The target is interleukin-4, an immune signalling protein, here from birds (Neognathae). The binding site is mostly helical, with hydrophobic side chains bordered by polar and charged ones.

Target sequence: MSILGRVLLPLLALLACQGDVVTSWTHTLRTNMLKESIRLLHQLQQTEVSCNEMNVTNIFADYKPGDTMEILCKAATVARQGRSCHRSLEGIYDNLLGLLRGNRMEHKAPCPVAAGSTTSLKNFLKELHQVLQKQYKNQK

The starting design is an 85-residue helical minibinder: SLNEKLRAAQKSPEFKKLIRELADAVKSGASRETLKAILEKIRDVLDELGLDELAGSIDMVIYQSNAKLFLQQQKEFIAIARAGQ

Computed backbone of the complex, before any changes:
């Protein structure tokens, strides 16, 4: 049985619940997805990977604090480029997609990223880690 | 109210049909892509019924990277919900 097939019973149970329970569960899911993404990023920064010096677009160069969902959408595009480097990057990519869709981003995610200045994958992951940590703290 | 929307979903013929399709697909061992497609249709019905948060939760489940963690969290949450009835 695939992992998606195991969603059926919880979905049916949730429809039997009151609205307050559904809202609380939704918040818990989002919180856990942020925590898992932060965990994966911390693990990656502790691990020497051969593609740390890979060049990626510096999406954070003109980032403004009010653009969190937009920057996460662009980050998914960059993470997709690096996903063959390490399995944790694949997990980060999937989690970013989940967070974007869970916040009802109807964009064709991942977002297009225009050509611009570059940075290392290592620096990209460091900055993404900081953005997600701030998002987690603000959600609490 | 959210409760009225939940009751509407329980009565929706389209929602019931999709839940049956999902159950049949699971029983037959359907591919991940087939299961994902059915879940996306369920999400769309939930959106049409105004159940935005629940629809978003379906997407988070579809795109999760650690299924064991999510399954464990769901079990704990259902247990809490039952205790609070």
């Amino acid at each position: 049985m695939s992992i998606l097939g195991r969603v059926l019973l919880p979905l049916l149970a949730l429809l039997a619940c009151q609205g307050d329970v559904v809202t609380s569960w939704t918040h818990t899911l989002r919180t856990n997805m942020l925590k898992e993404s932060i965990r994966l990023l911390h693990q990656l920064q502790q691990t020497e990977v051969s593609c740390n010096e890979m060049n990626v677009t510096n999406i954070f160069a003109d980032y403004k604090p009010g653009d969190t969902m937009e920057i996460l959408c662009k980050a998914a595009t960059v993470a997709r480029q690096g996903r063959s480097c390490h399995r944790s990057l694949e997990g980060i990519y999937d989690n970013l997609l989940g967070l974007l869709r869970g916040n009802r981003m109807e964009h064709k995610a991942p977002c297009p990223v225009a050509a611009g200045s570059t940075t290392s994958l290592k620096n990209f992951l460091k900055e993404l880690h900081q953005v997600l940590q701030k998002q987690y703290k603000n959600q609490k | 109210s959210l409760n009225e929307k939940l009751r509407a979903a329980q009565k929706s013929p389209e929602f019931k049909k999709l839940i049956r399709e999902l159950a049949d697909a699971v029983k037959s061992g359907a591919s991940r892509e087939t299961l994902k497609a059915i879940l996306e249709k369920i999400r769309d019905v939930l959106d049409e019924l105004g159940l935005d948060e629940l629809a978003g939760s379906i997407d988070m489940v579809i795109y999760q990277s650690n299924a064991k963690l999510f399954l464990q969290q769901q079990k704990e949450f259902i247990a809490i919900a039952r205790a609070g009835q």

Each mutant is compared with the parent sequence, meaning the best design so far. Every structure, gain, loss and tie described here is computed rather than measured.

## L35K/S65K

Is the L35K/S65K mutant predicted to bind more strongly or more weakly? Far more strongly, and it becomes the parent sequence. In helix 3, K35 keeps leucine's packing against target L4 and adds a hydrogen bond to target S2. Loop residue 65 trades hydrogen bonds to target N95 for salt bridges with target E90 and D94. Either replacement could be responsible.

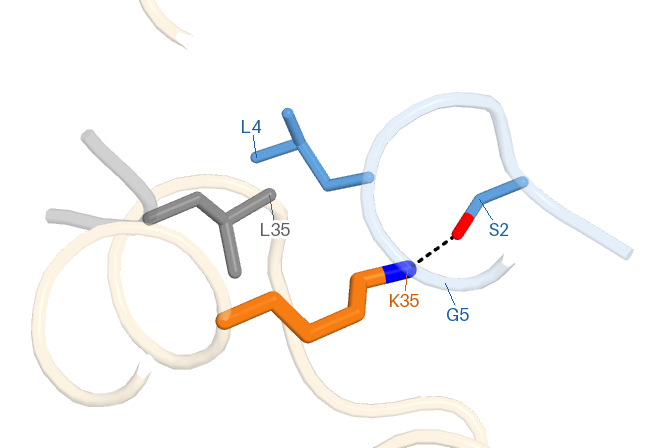
L35K beside target S2, L4 and G5, with the old side chain gray, the new one orange and target residues blue. Each close-up shows one of several predicted models, with close polar atoms joined by dashes; only those that persist from model to model count as bonds in the text.

## L39Q/I78L

How does L39Q/I78L affect the computed favourability of binding? It goes down. In helix 3, L39 rests against target L4 and V7, while glutamine holds neither, probably because a polar amide suits them poorly. Binder position 78 has no lasting contact before or after.

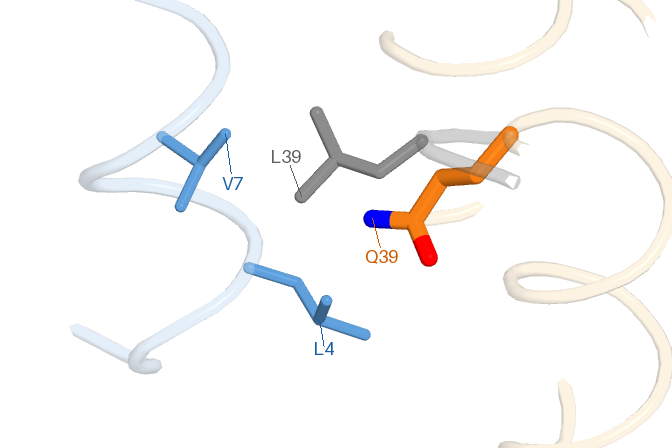
L39Q with target L4 and V7.

## L6I/V61K/F77W

Is predicted binding worse or better with L6I/V61K/F77W? Far worse, with no reliable placement of the binder. All three original side chains meet hydrophobic residues, and both V61 and F77 touch target W25. Burying a charge at 61 or crowding position 77 could explain the loss.

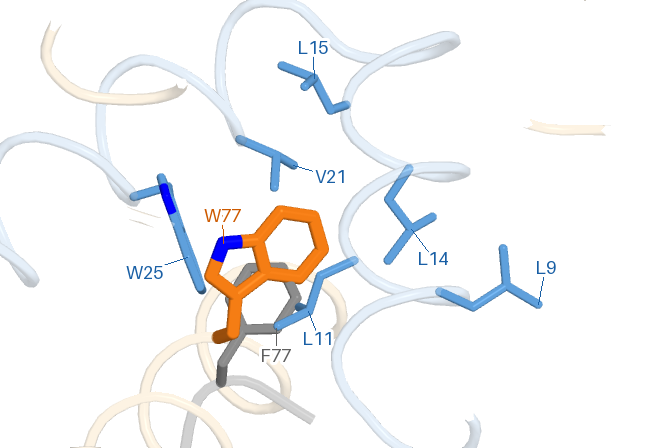
F77W among target residues including L9, V21 and W25.

## S57A/Y63R/A67P

Should we expect stronger or weaker binding from S57A/Y63R/A67P? About equal, so the parent sequence stays. A57 still lies against target W25 and T26 but loses a hydrogen bond to target R30. R63 leaves target R101 for a salt bridge with target D94, and P67 gives up a marginal contact. The binder shifts, and gains may offset losses.

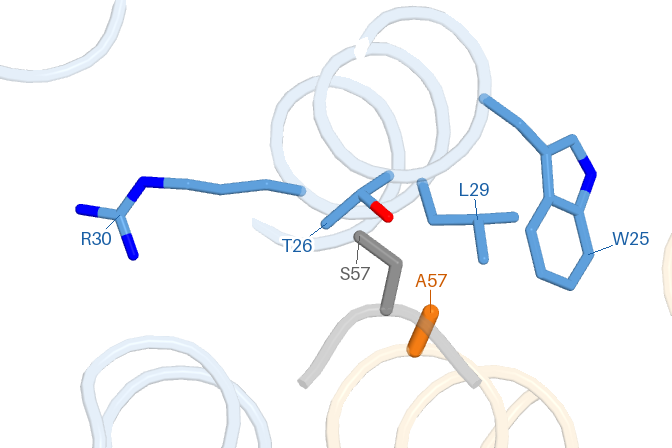
S57A with target W25, T26, L29 and R30.

## G56Y/L71Q/Q74E

What does G56Y/L71Q/Q74E do to the modelled favourability of binding? It falls sharply, leaving no trustworthy arrangement of the complex. G56, in helix 4, sits at the edge of target R30, R101, G102 and R104, where a tyrosine ring may not fit. The two helix 5 replacements, both near target R6, could also contribute.

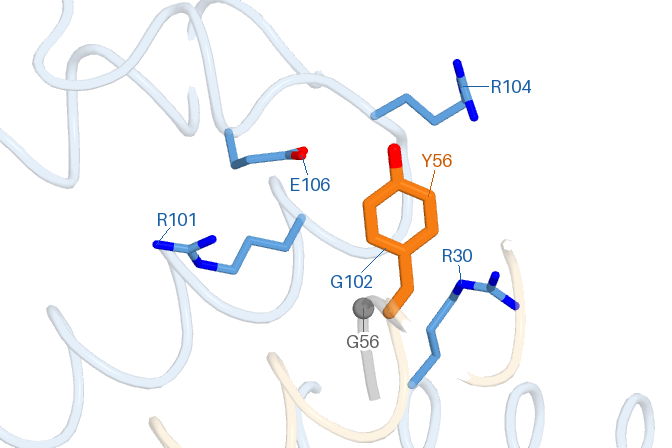
G56Y near target R30, R101, G102 and R104.

## V26I/K35T/D59W

Does V26I/K35T/D59W make predicted binding worse or better? Much worse. The binder moves and I26 meets target L4 and V7, but T35 loses target S2 and L4. W59 cannot keep aspartate's salt bridge to target R104. These losses plausibly outweigh the added packing.

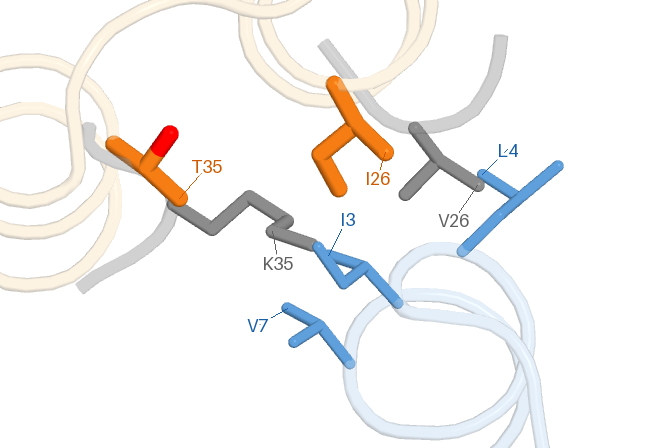
V26I/K35T with target I3, L4 and V7, the old binder laid onto the new pose.

## V26N/K65D/L69Y

Is V26N/K65D/L69Y expected to strengthen or weaken binding? To weaken it. Reversing the charge at 65 removes the salt bridges to target E90 and D94, which would likely repel aspartate. In the shifted complex, D65 lies against target I3 and L4. N26 gains a hydrogen bond to the backbone of target G5, but Y69 loses leucine's contacts with target N32 and M33.

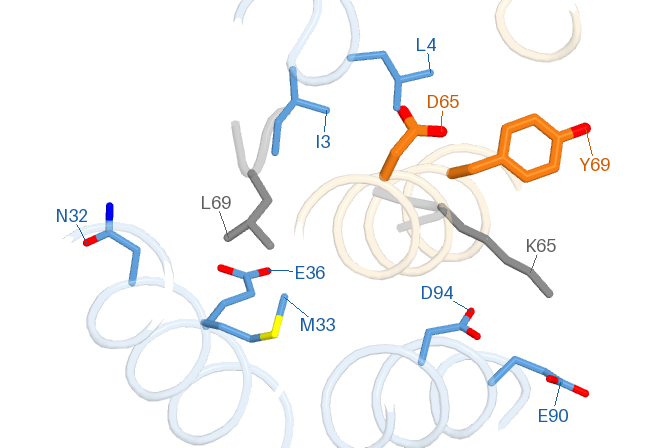
K65D/L69Y with target residues including N32, M33, E90 and D94.

## L6V/I42M

How does the computed favourability of binding respond to L6V/I42M? It drops steeply. In helix 1, the shorter V6 loses target L14 and only grazes target C17, G19 and V22. In helix 3, M42 loses isoleucine's contact with target L11. Both replacements remain hydrophobic, which suggests that shape matters too.

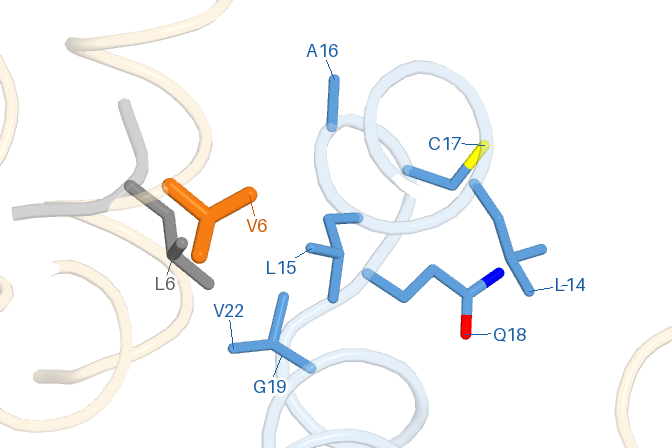
L6V near target L14, C17, G19 and V22.

## L39F/I42F/F77L

Is modelled binding worse or better with L39F/I42F/F77L? Worse. F39 reaches target L11 while retaining target L4 and V7, but position 42 loses that same leucine. L77 keeps target W25 and exchanges target L9 and V21 for P10 and L14. These mixed changes offer no clear explanation.

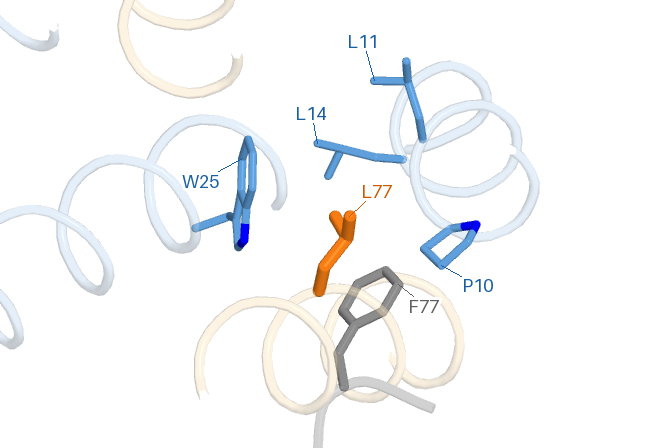
F77L with target P10, L11, L14 and W25, the old binder laid onto the new pose.

## D59E/K65R

Does the prediction for D59E/K65R show stronger or weaker binding? Weaker. Both charges are preserved, as are the salt bridges from 59 to target R104 and from 65 to target E90 and D94. Elsewhere, binder M60 loses target R30 and binder Q73 gains a hydrogen bond to target N32. The contacts leave the decline largely unexplained.

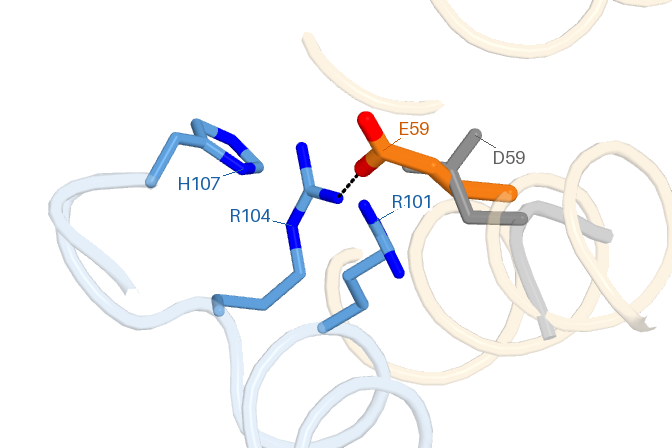
D59E with target R101, R104 and H107.

## L49F/K65S/Q74I

How is the predicted favourability of binding affected by L49F/K65S/Q74I? It rises greatly, making this the new parent sequence. The restored S65 gives up the salt bridges, sits against target G91 and hydrogen-bonds to target N95. Neither F49 nor I74 holds a lasting contact, although Q74 touches target R6 before the change.

The binder also repositions, with helix 1 leaving target L14 for target Q18 and G19. Since the starting design already has S65, the other replacements may help indirectly by favouring this placement, but none is tested alone.

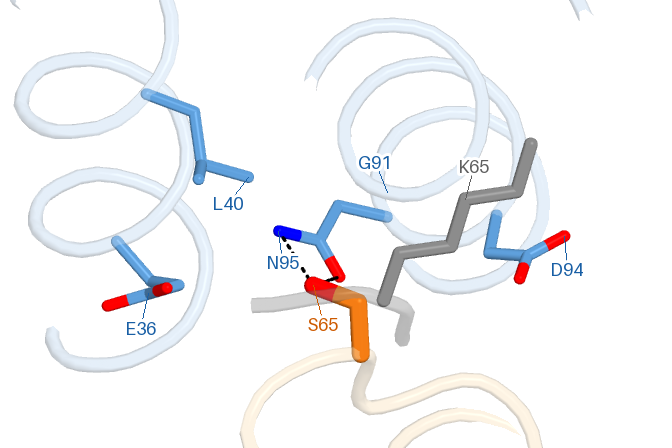
K65S near target G91, D94 and N95, the old binder laid onto the new pose.

## R43H/F77D

Is binding expected to be worse or better with R43H/F77D? Far worse, and no dependable bound structure emerges. Replacing R43 should ease repulsion from target R101, but F77D puts a charge where an aromatic ring meets target W25. That seems the likelier cost.

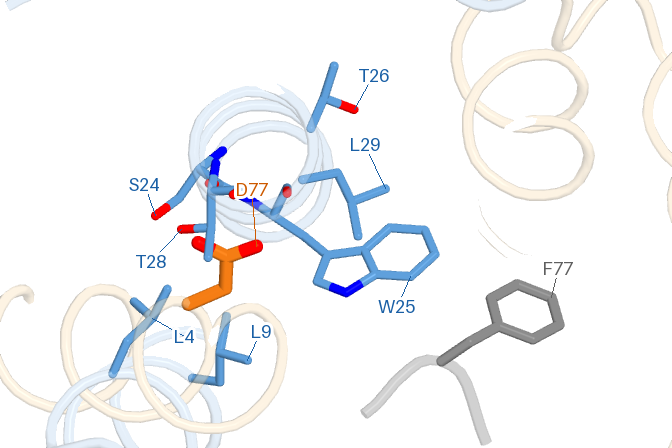
F77D near target W25, T28 and L29, the mutant laid onto the parent's pose.

## G56S/Y63R/Q64L

Is computed binding stronger or weaker for G56S/Y63R/Q64L? Weaker. S56 remains only lightly engaged, and L64 adds target L29 to its contact with target M33. R63 keeps target L97 and G98 but loses target R101, while binder D47 and D52 lose polar bonds to target R104. Disturbing this basic patch may be costly, though Y63R also appears in an earlier neutral mutant.

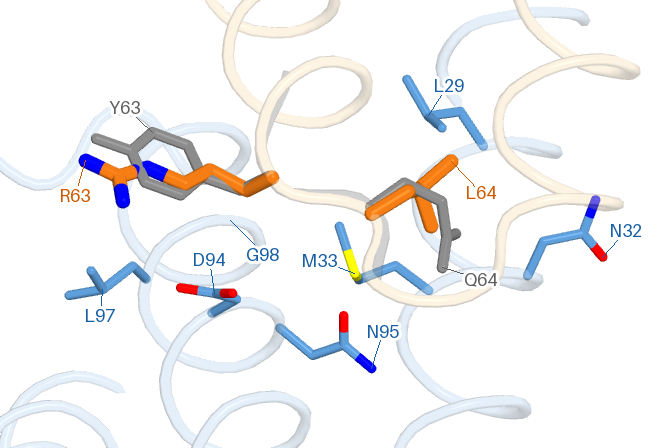
Y63R/Q64L near target L29, M33, L97 and G98.

## S57A/I58A/V61I

What happens to the modelled favourability of binding with S57A/I58A/V61I? It is essentially unaffected, and the parent sequence stays. In helix 4, A57 loses a hydrogen bond to target T26, and A58 loses a glancing contact with target W25. A57 and I61 both still meet that tryptophan, and I61 retains target L29, so the important packing apparently survives.

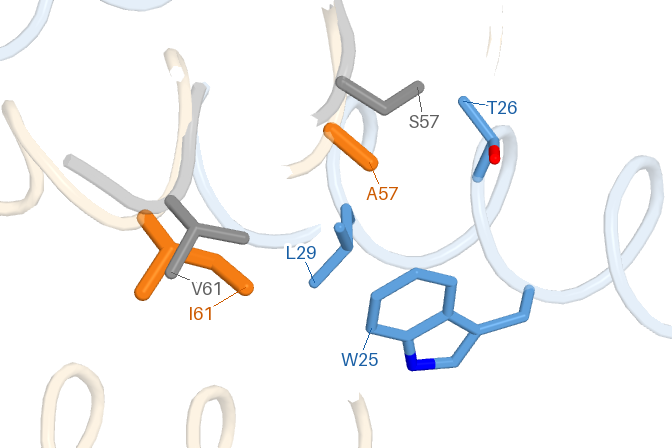
S57A/V61I with target W25, T26 and L29.

## S57H/Q64R/Q73L

Does S57H/Q64R/Q73L leave predicted binding worse or better? Much worse, with the binder's position now uncertain. Histidine may be too bulky for serine's place beside target W25 and T26. R64 also brings charge to a position facing target M33, and L73 alters one facing target L29, so the cause is unresolved.

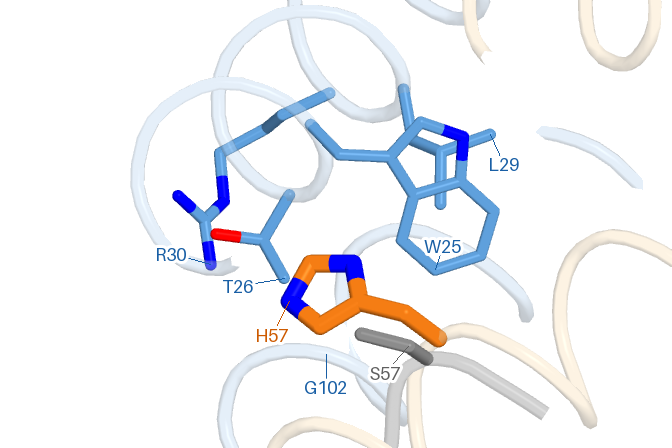
S57H near target W25, T26, L29 and R30.

## N3S/L6D/M60N

Is N3S/L6D/M60N predicted to bind more strongly or more weakly? More weakly. S3 loses the hydrogen bond to the backbone of target G19, and D6 loses leucine's packing against target Q18 and V22. N60 keeps target L29 but no longer reaches target R30 or G102. These polar replacements probably cover the surface less well.

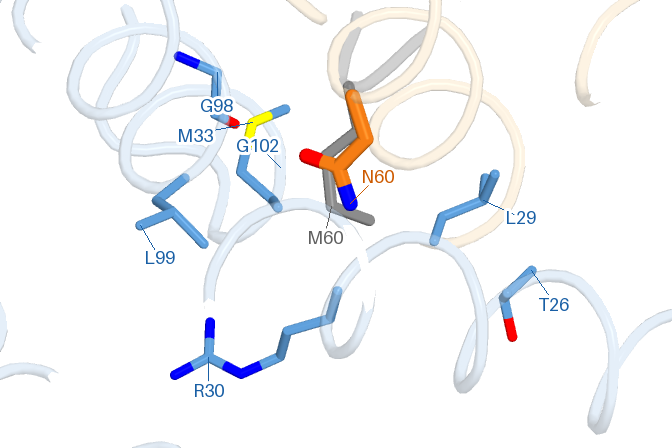
M60N near target L29, R30 and G102.

## What the target asks of a binder

The best design comes from the L49F/K65S/Q74I mutant and is predicted to bind far better than the start. Because position 65 returns to serine, its net replacements are L35K/L49F/Q74I, none of which makes a steady contact in the final complex.

Final sequence: SLNEKLRAAQKSPEFKKLIRELADAVKSGASRETKKAILEKIRDVLDEFGLDELAGSIDMVIYQSNAKLFLQQIKEFIAIARAGQ

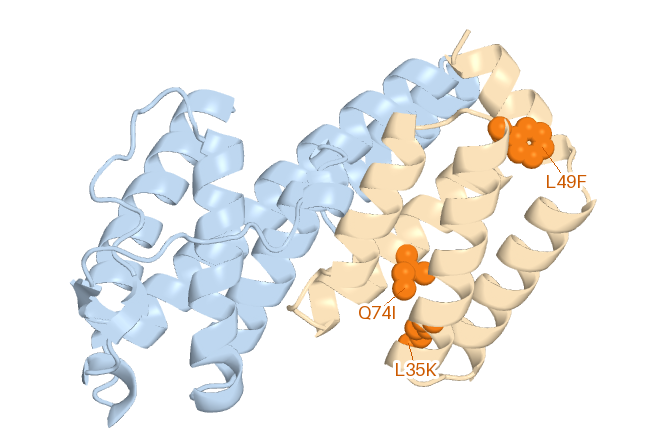
The final complex, with the target pale blue, the binder pale orange and side chains that differ from the start as orange spheres.

The predictions favour hydrophobic cover over target V22, W25 and L29, supplied by binder L6, L54, M60, V61, F77 and I80. Binder position 57 appears to suit a small serine or alanine, and position 61 accepts valine or isoleucine.

Around this core, they favour acidic binder residues D47 and D52 facing target R104, with binder D59 and Y63 against target R101. Hydrogen bonds line the edges, linking binder N3, S65, N66 and E76 to target G19, N95, E36 and W25, respectively.

They disfavour charge at binder positions 6, 61 and 77, bulk at 56 and 57, and aspartate at 65. Every mutant combines replacements, so these preferences are inferences. Even keeping a side chain's charge or hydrophobic character does not guarantee that predicted binding holds.